# Nanobody mutations against a Chloroflexota NIPSNAP protein

The nanobody covers a surface of helices, strands and the N-terminal loop on its target, a NIPSNAP domain-containing protein from Chloroflexota. All structures and outcomes here are computed predictions, plausible but untested by experiment.

Target sequence: MTKHIVPRYKLVLCYDPKPGQLETYYNFVMNELVPAVQEMELYMFEVYHTLWGDFPHRQAEFVAEDLAIIHTALESDTWQTLEQTLMQYVTKYRRKIIPFRRGFQL

Starting nanobody: QVQLVESGGGVVQPGRSLRLSCAASGFTISNYWMGWYRQAPGKQRELVARINAIINYTNYADSVKGRFTISRDNSKNTMYLQMNSLKPEDTAVYYCAAIRIYLLPEEYAHWGQGTQVTVSS

Here is the predicted structure of the unmutated complex.
Amino acid sequence: MTKHIVPRYKLVLCYDPKPGQLETYYNFVMNELVPAVQEMELYMFEVYHTLWGDFPHRQAEFVAEDLAIIHTALESDTWQTLEQTLMQYVTKYRRKIIPFRRGFQL
Amino acid sequence: QVQLVESGGGVVQPGRSLRLSCAASGFTISNYWMGWYRQAPGKQRELVARINAIINYTNYADSVKGRFTISRDNSKNTMYLQMNSLKPEDTAVYYCAAIRIYLLPEEYAHWGQGTQVTVSS
Repeated sequence: MTKHIVPRYKLVLCYDPKPGQLETYYNFVMNELVPAVQEMELYMFEVYHTLWGDFPHRQAEFVAEDLAIIHTALESDTWQTLEQTLMQYVTKYRRKIIPFRRGFQL
Repeated sequence: QVQLVESGGGVVQPGRSLRLSCAASGFTISNYWMGWYRQAPGKQRELVARINAIINYTNYADSVKGRFTISRDNSKNTMYLQMNSLKPEDTAVYYCAAIRIYLLPEEYAHWGQGTQVTVSS
């Protein structure tokens, strides 16, 4: 069955991946973090990154249909374990929830 | 083996329509941003349209909005580009791509070999 969601909220993670751990970081994100959060109905939408400065800067965006989906996920043991693991590979970690906006596409 | 195969290109008169198809094998398109890109001779490759195949969310280049429609059929592992009201400036090689969301400096992407669209006036 094809999923059709109307995204209404974003969970945004902002951080700097540590130098020397990029491969482990990407393996964790691709093989553990993203699959797990998608089972909680948070869908990877965009990743923004820059090559400026000493470390790459990342902003990973997950979209959800309802705000309650995000709050339930953030309160789960699964999320807390994944977040602690992510924080081992990154610095300056922060997260926020913002409304989804259609503008600035392409 | 991972493969994207485009079809549906051709030579058409201005104002006509074409429908491009991109059949994927070796991976499931439902977990990717799928996109159509084009490259005219002597120009840089540019994004035409993309779709998040999980949530069916789409983006279009300004030059094709209202004329082109991207769609997908996950059961056939295939993406489409309906191209209406074609103009000579739409002449290009059209490539399909599957782009996994990336947290590395280089992107992980799968590309087709391209299909020629020629709009002759």

Numbering runs sequentially along each chain, without an antibody scheme. Initially, all three of the binder's recognition loops (CDR1 to CDR3) meet the target strand spanning Tyr43 to Glu46. Each variant is built on, and compared with, the best design so far, and only favored variants carry forward.

## 1. Ile54Phe and Tyr102Phe

Q: What do Ile54Phe in CDR2 and Tyr102Phe in CDR3 do together?

A: The calculation favors the pair, and both carry forward. Ile54 touches target Tyr43, while Phe54 adds Val34, Met44 and a backbone hydrogen bond with Lys3. Tyr102 only grazes the target, whereas Phe102 nestles against its Tyr26, Val29, Met30, Met44 and Val47, with a backbone hydrogen bond to Arg58. Nonpolar rings plausibly suit this greasy surface, but neither mutation can be credited alone.

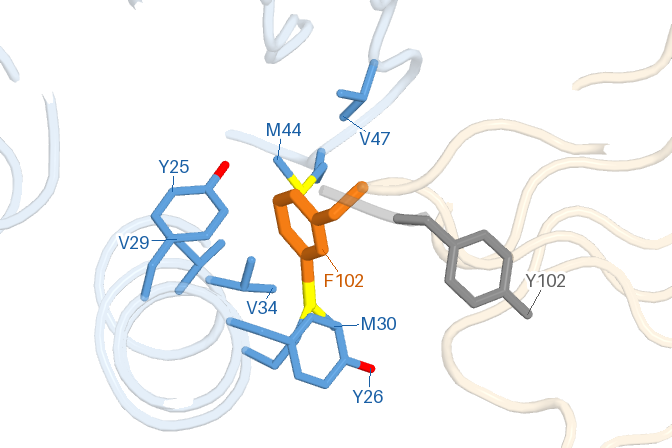
Tyr102Phe, with the old side chain gray, the new orange, and target residues including Tyr26, Met30 and Val47 blue. The close-ups each come from a single predicted structure, whose polar contacts are dashed; the text follows the consensus of the predictions, so the two can differ.

## 2. Tyr57Phe

Q: Does removing a CDR2 hydroxyl with Tyr57Phe matter?

A: The calculation is essentially indifferent, so Tyr57 stays. Both rings touch target Phe45 and Phe100, and phenylalanine also reaches Pro7 and Arg102. The hydroxyl appears dispensable.

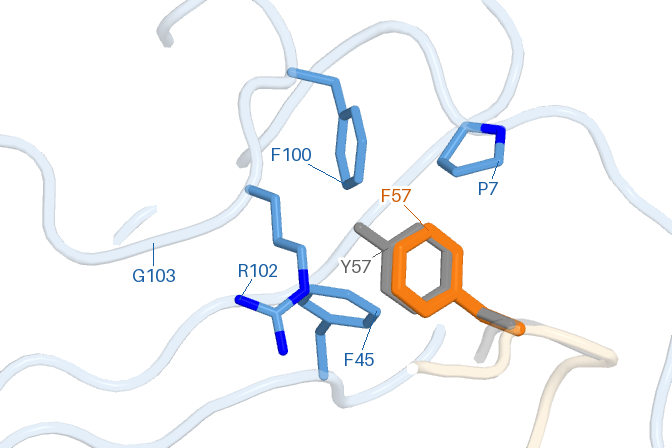
Tyr57Phe beside target Pro7, Phe45, Phe100 and Arg102.

## 3. Arg50Gln

Q: How does Arg50Gln, which removes a CDR2 charge, fare?

A: It is disfavored. Arg50 forms a salt bridge with target Glu46; glutamine instead touches target Phe104 and hydrogen-bonds to the Gln105 backbone. These contacts and others gained nearby apparently cannot replace the charge pair.

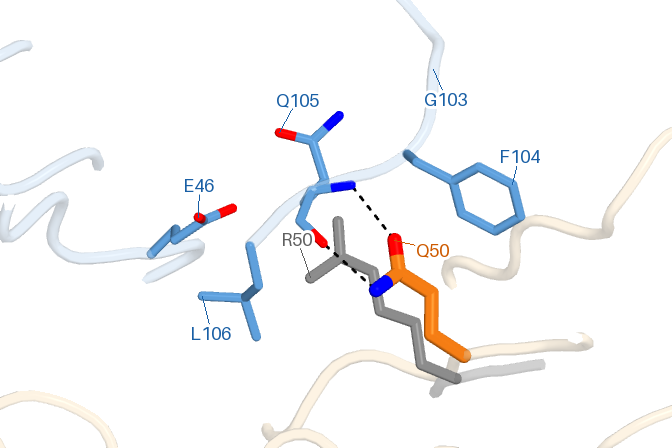
Arg50Gln near target Glu46, Phe104 and Gln105.

## 4. Phe102Ile

Q: What happens when Phe102Ile swaps a CDR3 ring for a branched chain?

A: Little changes, and Phe102 remains. Isoleucine keeps target Tyr26, Val29 and Met30, gains Tyr25, and loses Met44 and Val47. An aromatic ring seems optional here.

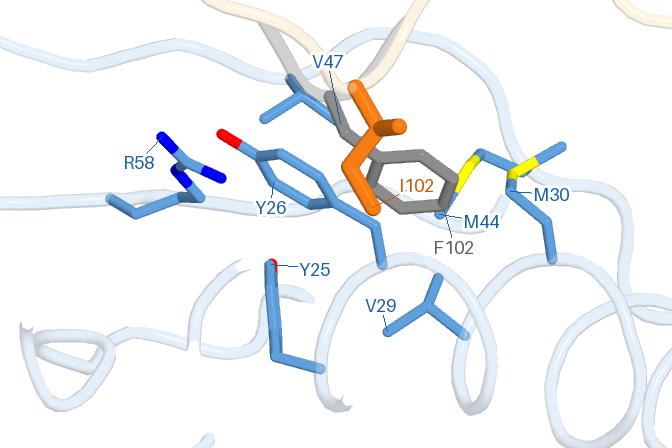
Phe102Ile among target Tyr25, Tyr26, Val29 and Met30.

## 5. Phe102His

Q: What about a more polar ring, Phe102His?

A: This too is about neutral. Histidine touches target Tyr25 and Val47, giving up most of phenylalanine's packing and the hydrogen bond to target Arg58. The contacts do not explain this tolerance.

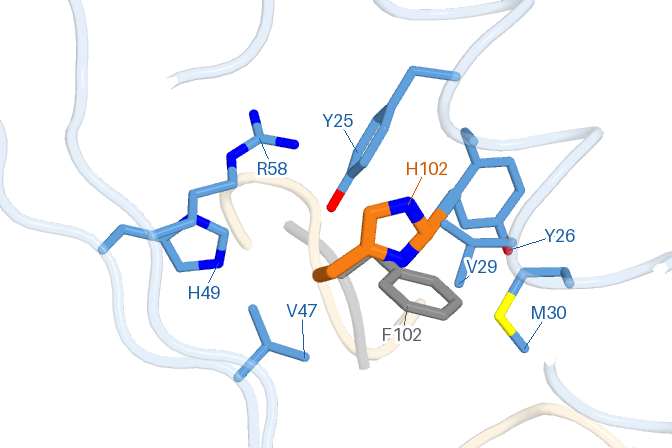
Phe102His near target Tyr25, Val47 and Arg58.

## 6. Ala53Asn

Q: What does enlarging a CDR2 side chain with Ala53Asn do?

A: The calculation disfavors it. Alanine only brushes target Thr2, and asparagine finds no lasting partner. Although other contacts form, binder Phe54 and Asn56 lose their backbone hydrogen bonds with target Lys3, suggesting that the loop shifts.

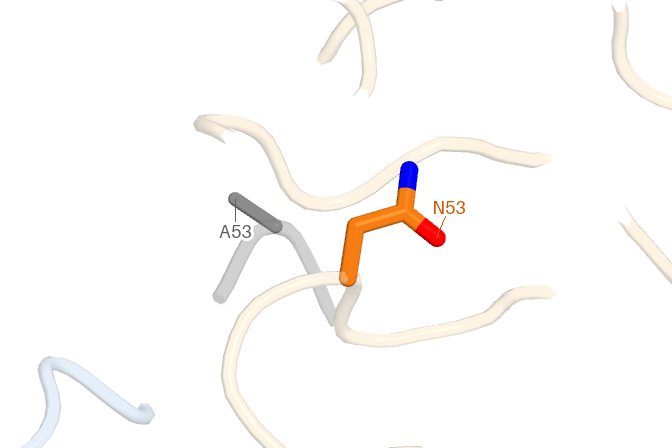
Ala53Asn, with no target residue near enough to draw.

## 7. Asn31Leu and Phe102Tyr

Q: How does Asn31Leu in CDR1 combine with the reversion Phe102Tyr?

A: The combination is disfavored. Binder position 31 loses target Met30, and position 102 trades its broad packing for a glancing contact with target His49. The hydroxyl may fit poorly among nonpolar side chains, but either mutation could be responsible.

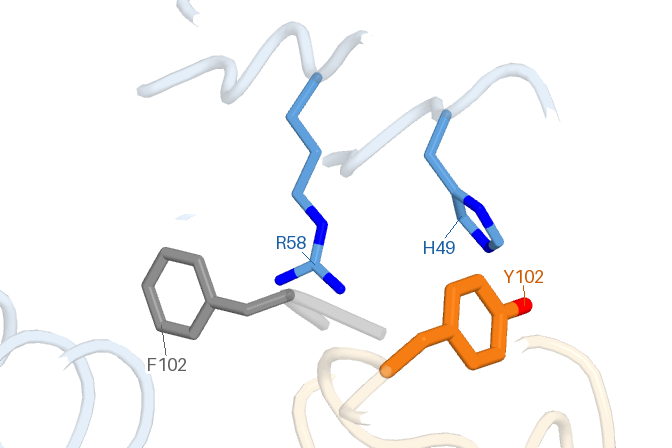
Phe102Tyr near target His49 and Arg58, with the old binder overlaid on the new pose.

## 8. Asn52Phe and Leu104Gly

Q: What follows from Asn52Phe in CDR2 with Leu104Gly in CDR3?

A: The calculation strongly disfavors them and cannot place the binder reliably. Beforehand, Asn52 lightly touches target Thr2, Met44 and Phe45, and Leu104 skims target His49. Crowding from the ring or flexibility from glycine could contribute.

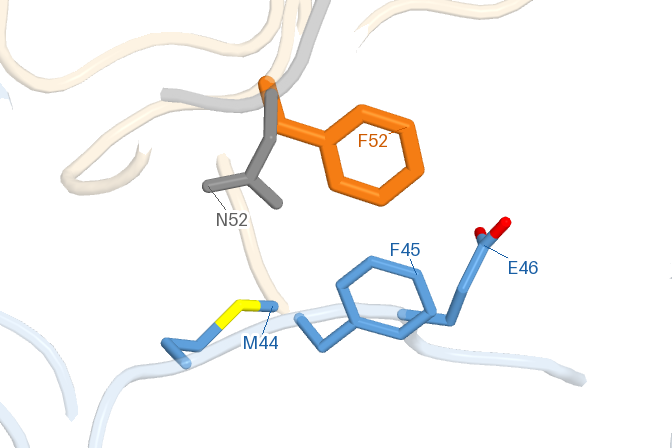
Asn52Phe beside target Met44, Phe45 and Glu46.

## 9. Tyr57Trp

Q: Does a larger CDR2 ring, Tyr57Trp, make a difference?

A: It comes out roughly level, and Tyr57 stays. Tryptophan retains target Phe45 and Phe100 and adds Pro7, so extra aromatic surface seems to buy nothing.

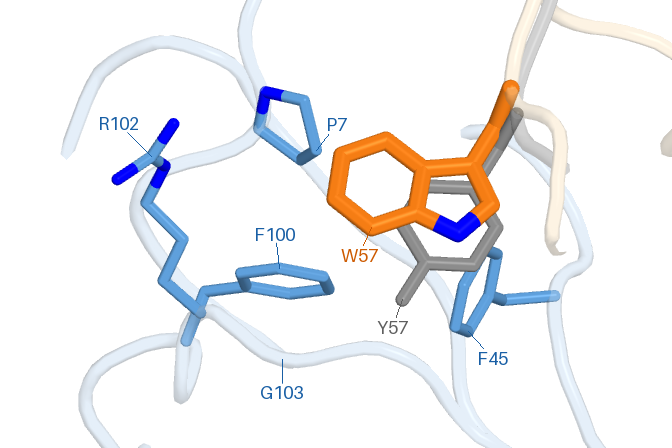
Tyr57Trp against target Pro7, Phe45 and Phe100.

## 10. Asn52Trp

Q: How is Asn52Trp in CDR2 received?

A: It is heavily disfavored, leaving no dependable model of the complex. The small, polar asparagine lies beside target Met44 and Phe45, where a bulky ring probably lacks room.

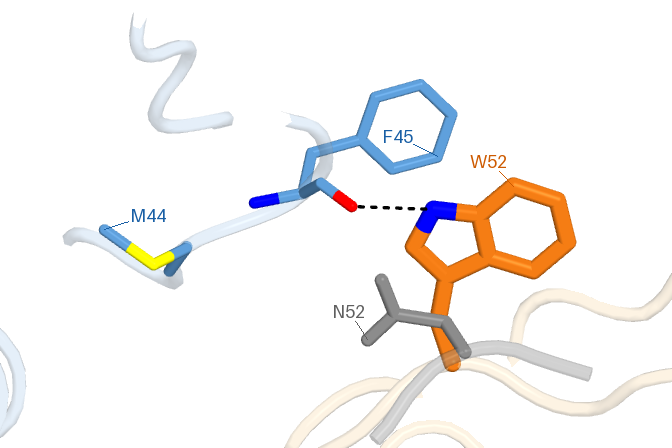
Asn52Trp beside target Met44 and Phe45.

## 11. Tyr57Leu

Q: What if Tyr57Leu removes the ring altogether?

A: The calculation favors it, and Leu57 joins the best design so far. Leucine keeps target Phe45 but gives up Phe100. Meanwhile, binder Asn52 gains hydrogen bonds to the target backbone at Met44 and Phe45, and binder Trp33 moves from Phe45 and Glu46 onto Met44. A smaller side chain may let CDR2 settle against the strand.

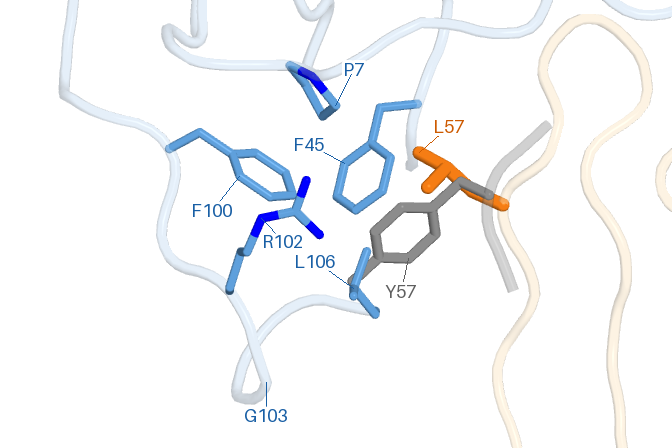
Tyr57Leu near target Phe45 and Phe100.

## 12. Leu103Val

Q: What does shortening a CDR3 side chain with Leu103Val do?

A: This variant is disfavored. Leucine rests on the target's helical residues Leu22 and Tyr26. Valine loses both, probably for lack of reach, and its backbone hydrogen bond to target His49 apparently does not compensate.

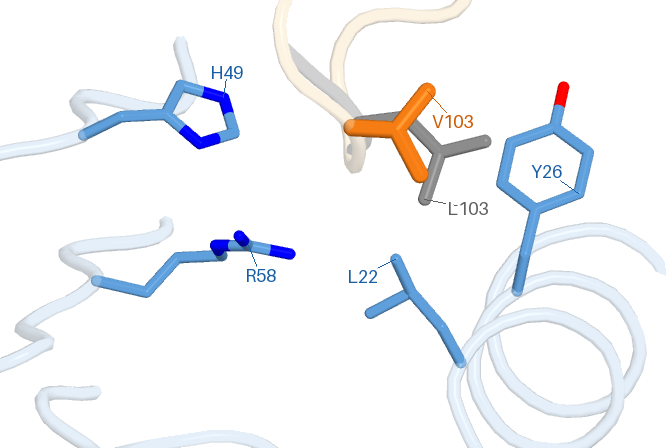
Leu103Val near target Leu22, Tyr26 and His49.

## 13. Leu57Ile

Q: Does moving a branch point with Leu57Ile matter?

A: It is favored by the calculation, so Ile57 carries forward. Both isomers lie against target Phe45, and the contacts leave the gain unexplained. Branching nearer the backbone might steady CDR2.

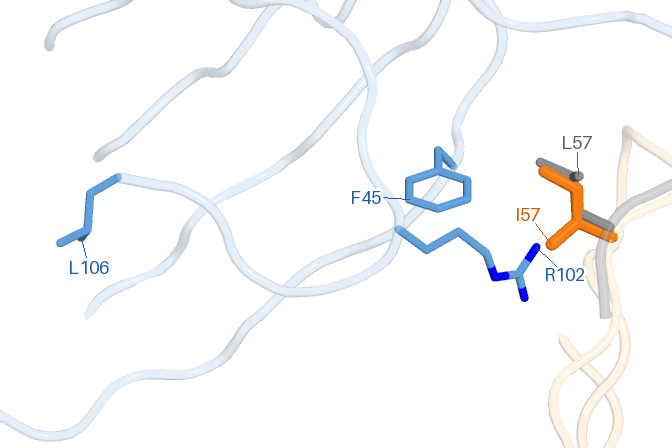
Leu57Ile beside target Phe45, Arg102 and Leu106.

## 14. Asn52Ser

Q: How does a smaller polar residue, Asn52Ser, fare?

A: The calculation strongly disfavors it, and the binder's placement becomes uncertain. Serine probably cannot reproduce asparagine's hydrogen bonds to the target backbone at Met44 and Phe45. Together with Asn52Trp, this suggests that both size and amide chemistry matter.

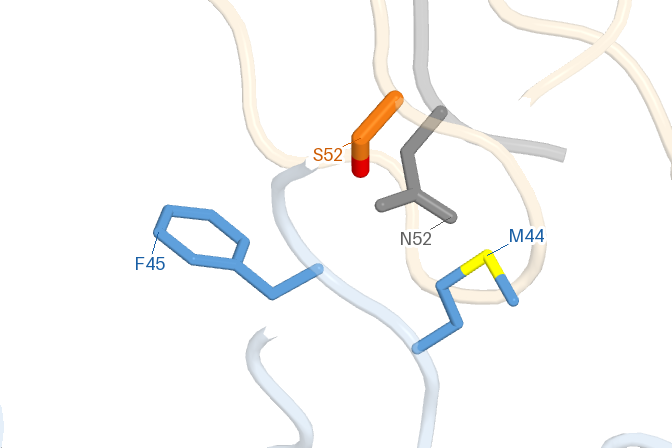
Asn52Ser beside target Met44 and Phe45.

## 15. Phe54Tyr and Leu104Thr

Q: What comes of adding hydroxyls through Phe54Tyr and Leu104Thr?

A: The pair is disfavored. Tyr54 preserves phenylalanine's contacts with target Lys3, Val34, Gln38 and Met44, while Thr104 meets target His49 more loosely than leucine does. The cost could lie in that looser packing or in partly burying the tyrosine hydroxyl.

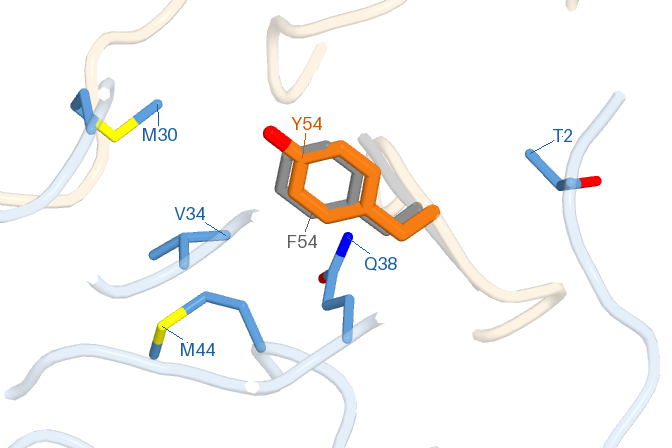
Phe54Tyr among target Val34, Gln38 and Met44.

## 16. Phe54Glu and Asn56Asp

Q: What happens when Phe54Glu and Asn56Asp bring negative charge to CDR2?

A: They are strongly disfavored, and no trustworthy arrangement emerges. Beforehand, Phe54 sits against target Val34, Gln38 and Met44, Asn56 hydrogen-bonds to target His4, and both pair with the target backbone at Lys3. Burying charge here is probably costly, though the mutations' effects cannot be separated.

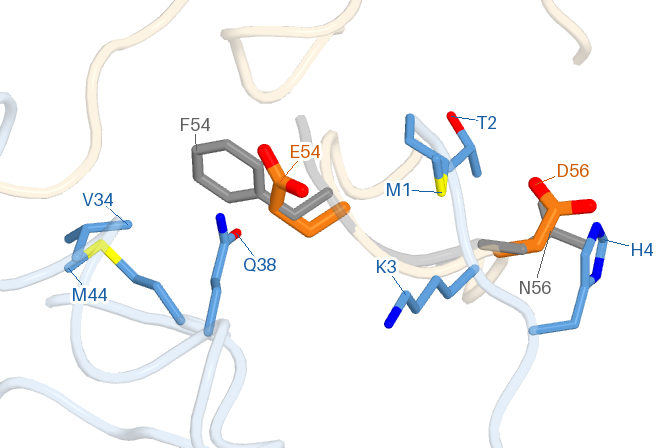
Phe54Glu and Asn56Asp near target Lys3, His4, Val34 and Met44.

## 17. Trp33Leu

Q: What is the effect of Trp33Leu in CDR1?

A: The calculation disfavors it by a wide margin. Tryptophan lies against target Met44, whereas leucine merely grazes Glu46. Contacts gained elsewhere seemingly cannot make up for the broad ring.

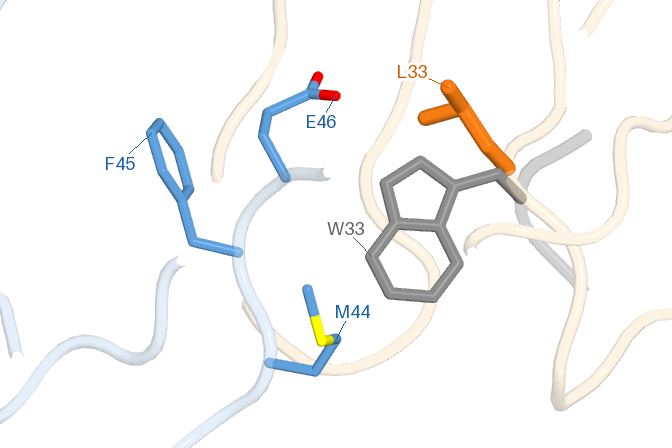
Trp33Leu beside target Met44, Phe45 and Glu46.

## 18. Phe54Ser

Q: How does Phe54Ser, a small polar replacement in CDR2, fare?

A: It is heavily disfavored. Serine touches target Tyr43 but loses Val34, Gln38 and Met44, and binder positions 54 and 56 no longer pair with target Lys3. This single mutation suggests that the ring both fills the surface and positions the loop.

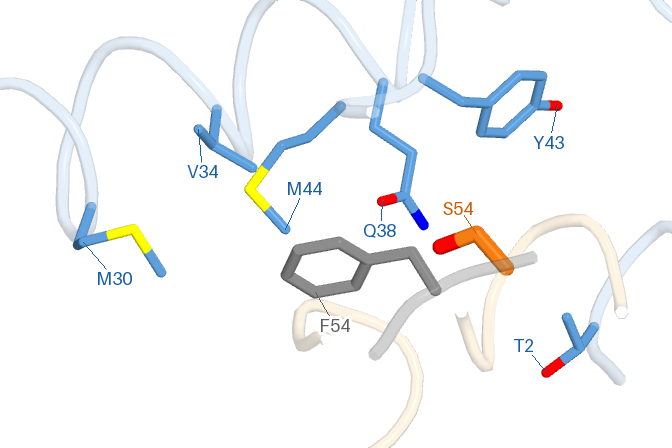
Phe54Ser near target Val34, Gln38, Tyr43 and Met44.

## What this target wants

The best design overall is variant 13, carrying Ile54Phe, Tyr57Ile and Tyr102Phe. The calculation strongly favors it over the start, with moderate confidence in its predicted interface.

Final nanobody: QVQLVESGGGVVQPGRSLRLSCAASGFTISNYWMGWYRQAPGKQRELVARINAFINITNYADSVKGRFTISRDNSKNTMYLQMNSLKPEDTAVYYCAAIRIFLLPEEYAHWGQGTQVTVSS

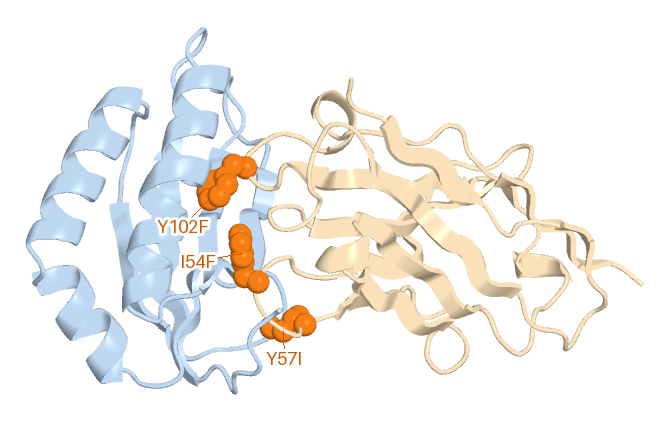
The final complex, with the target pale blue, the binder pale orange and the mutated side chains as orange spheres.

The predictions favor an interface centered on CDR2: Arg50 pairing with target Glu46, Asn52 hydrogen-bonding to the target strand's backbone, and a nonpolar Phe54 against target Val34 and Met44. Binder position 57 prefers a branched aliphatic chain, especially isoleucine, even though rings touch more of the target. In CDR1, the broad Trp33 is much preferred to leucine.

In CDR3, the predictions favor leucine's reach at 103. Phe102 packs widely across helix and strand, but isoleucine and histidine do about as well.

They argue against resizing Asn52, neutralizing Arg50, shrinking Trp33 or Phe54, and replacing Ala53 with asparagine. Acidic residues at 54 and 56, tyrosine at 54 or 102, and replacements at 31 or 104 also warrant caution, although that evidence comes only from paired mutations.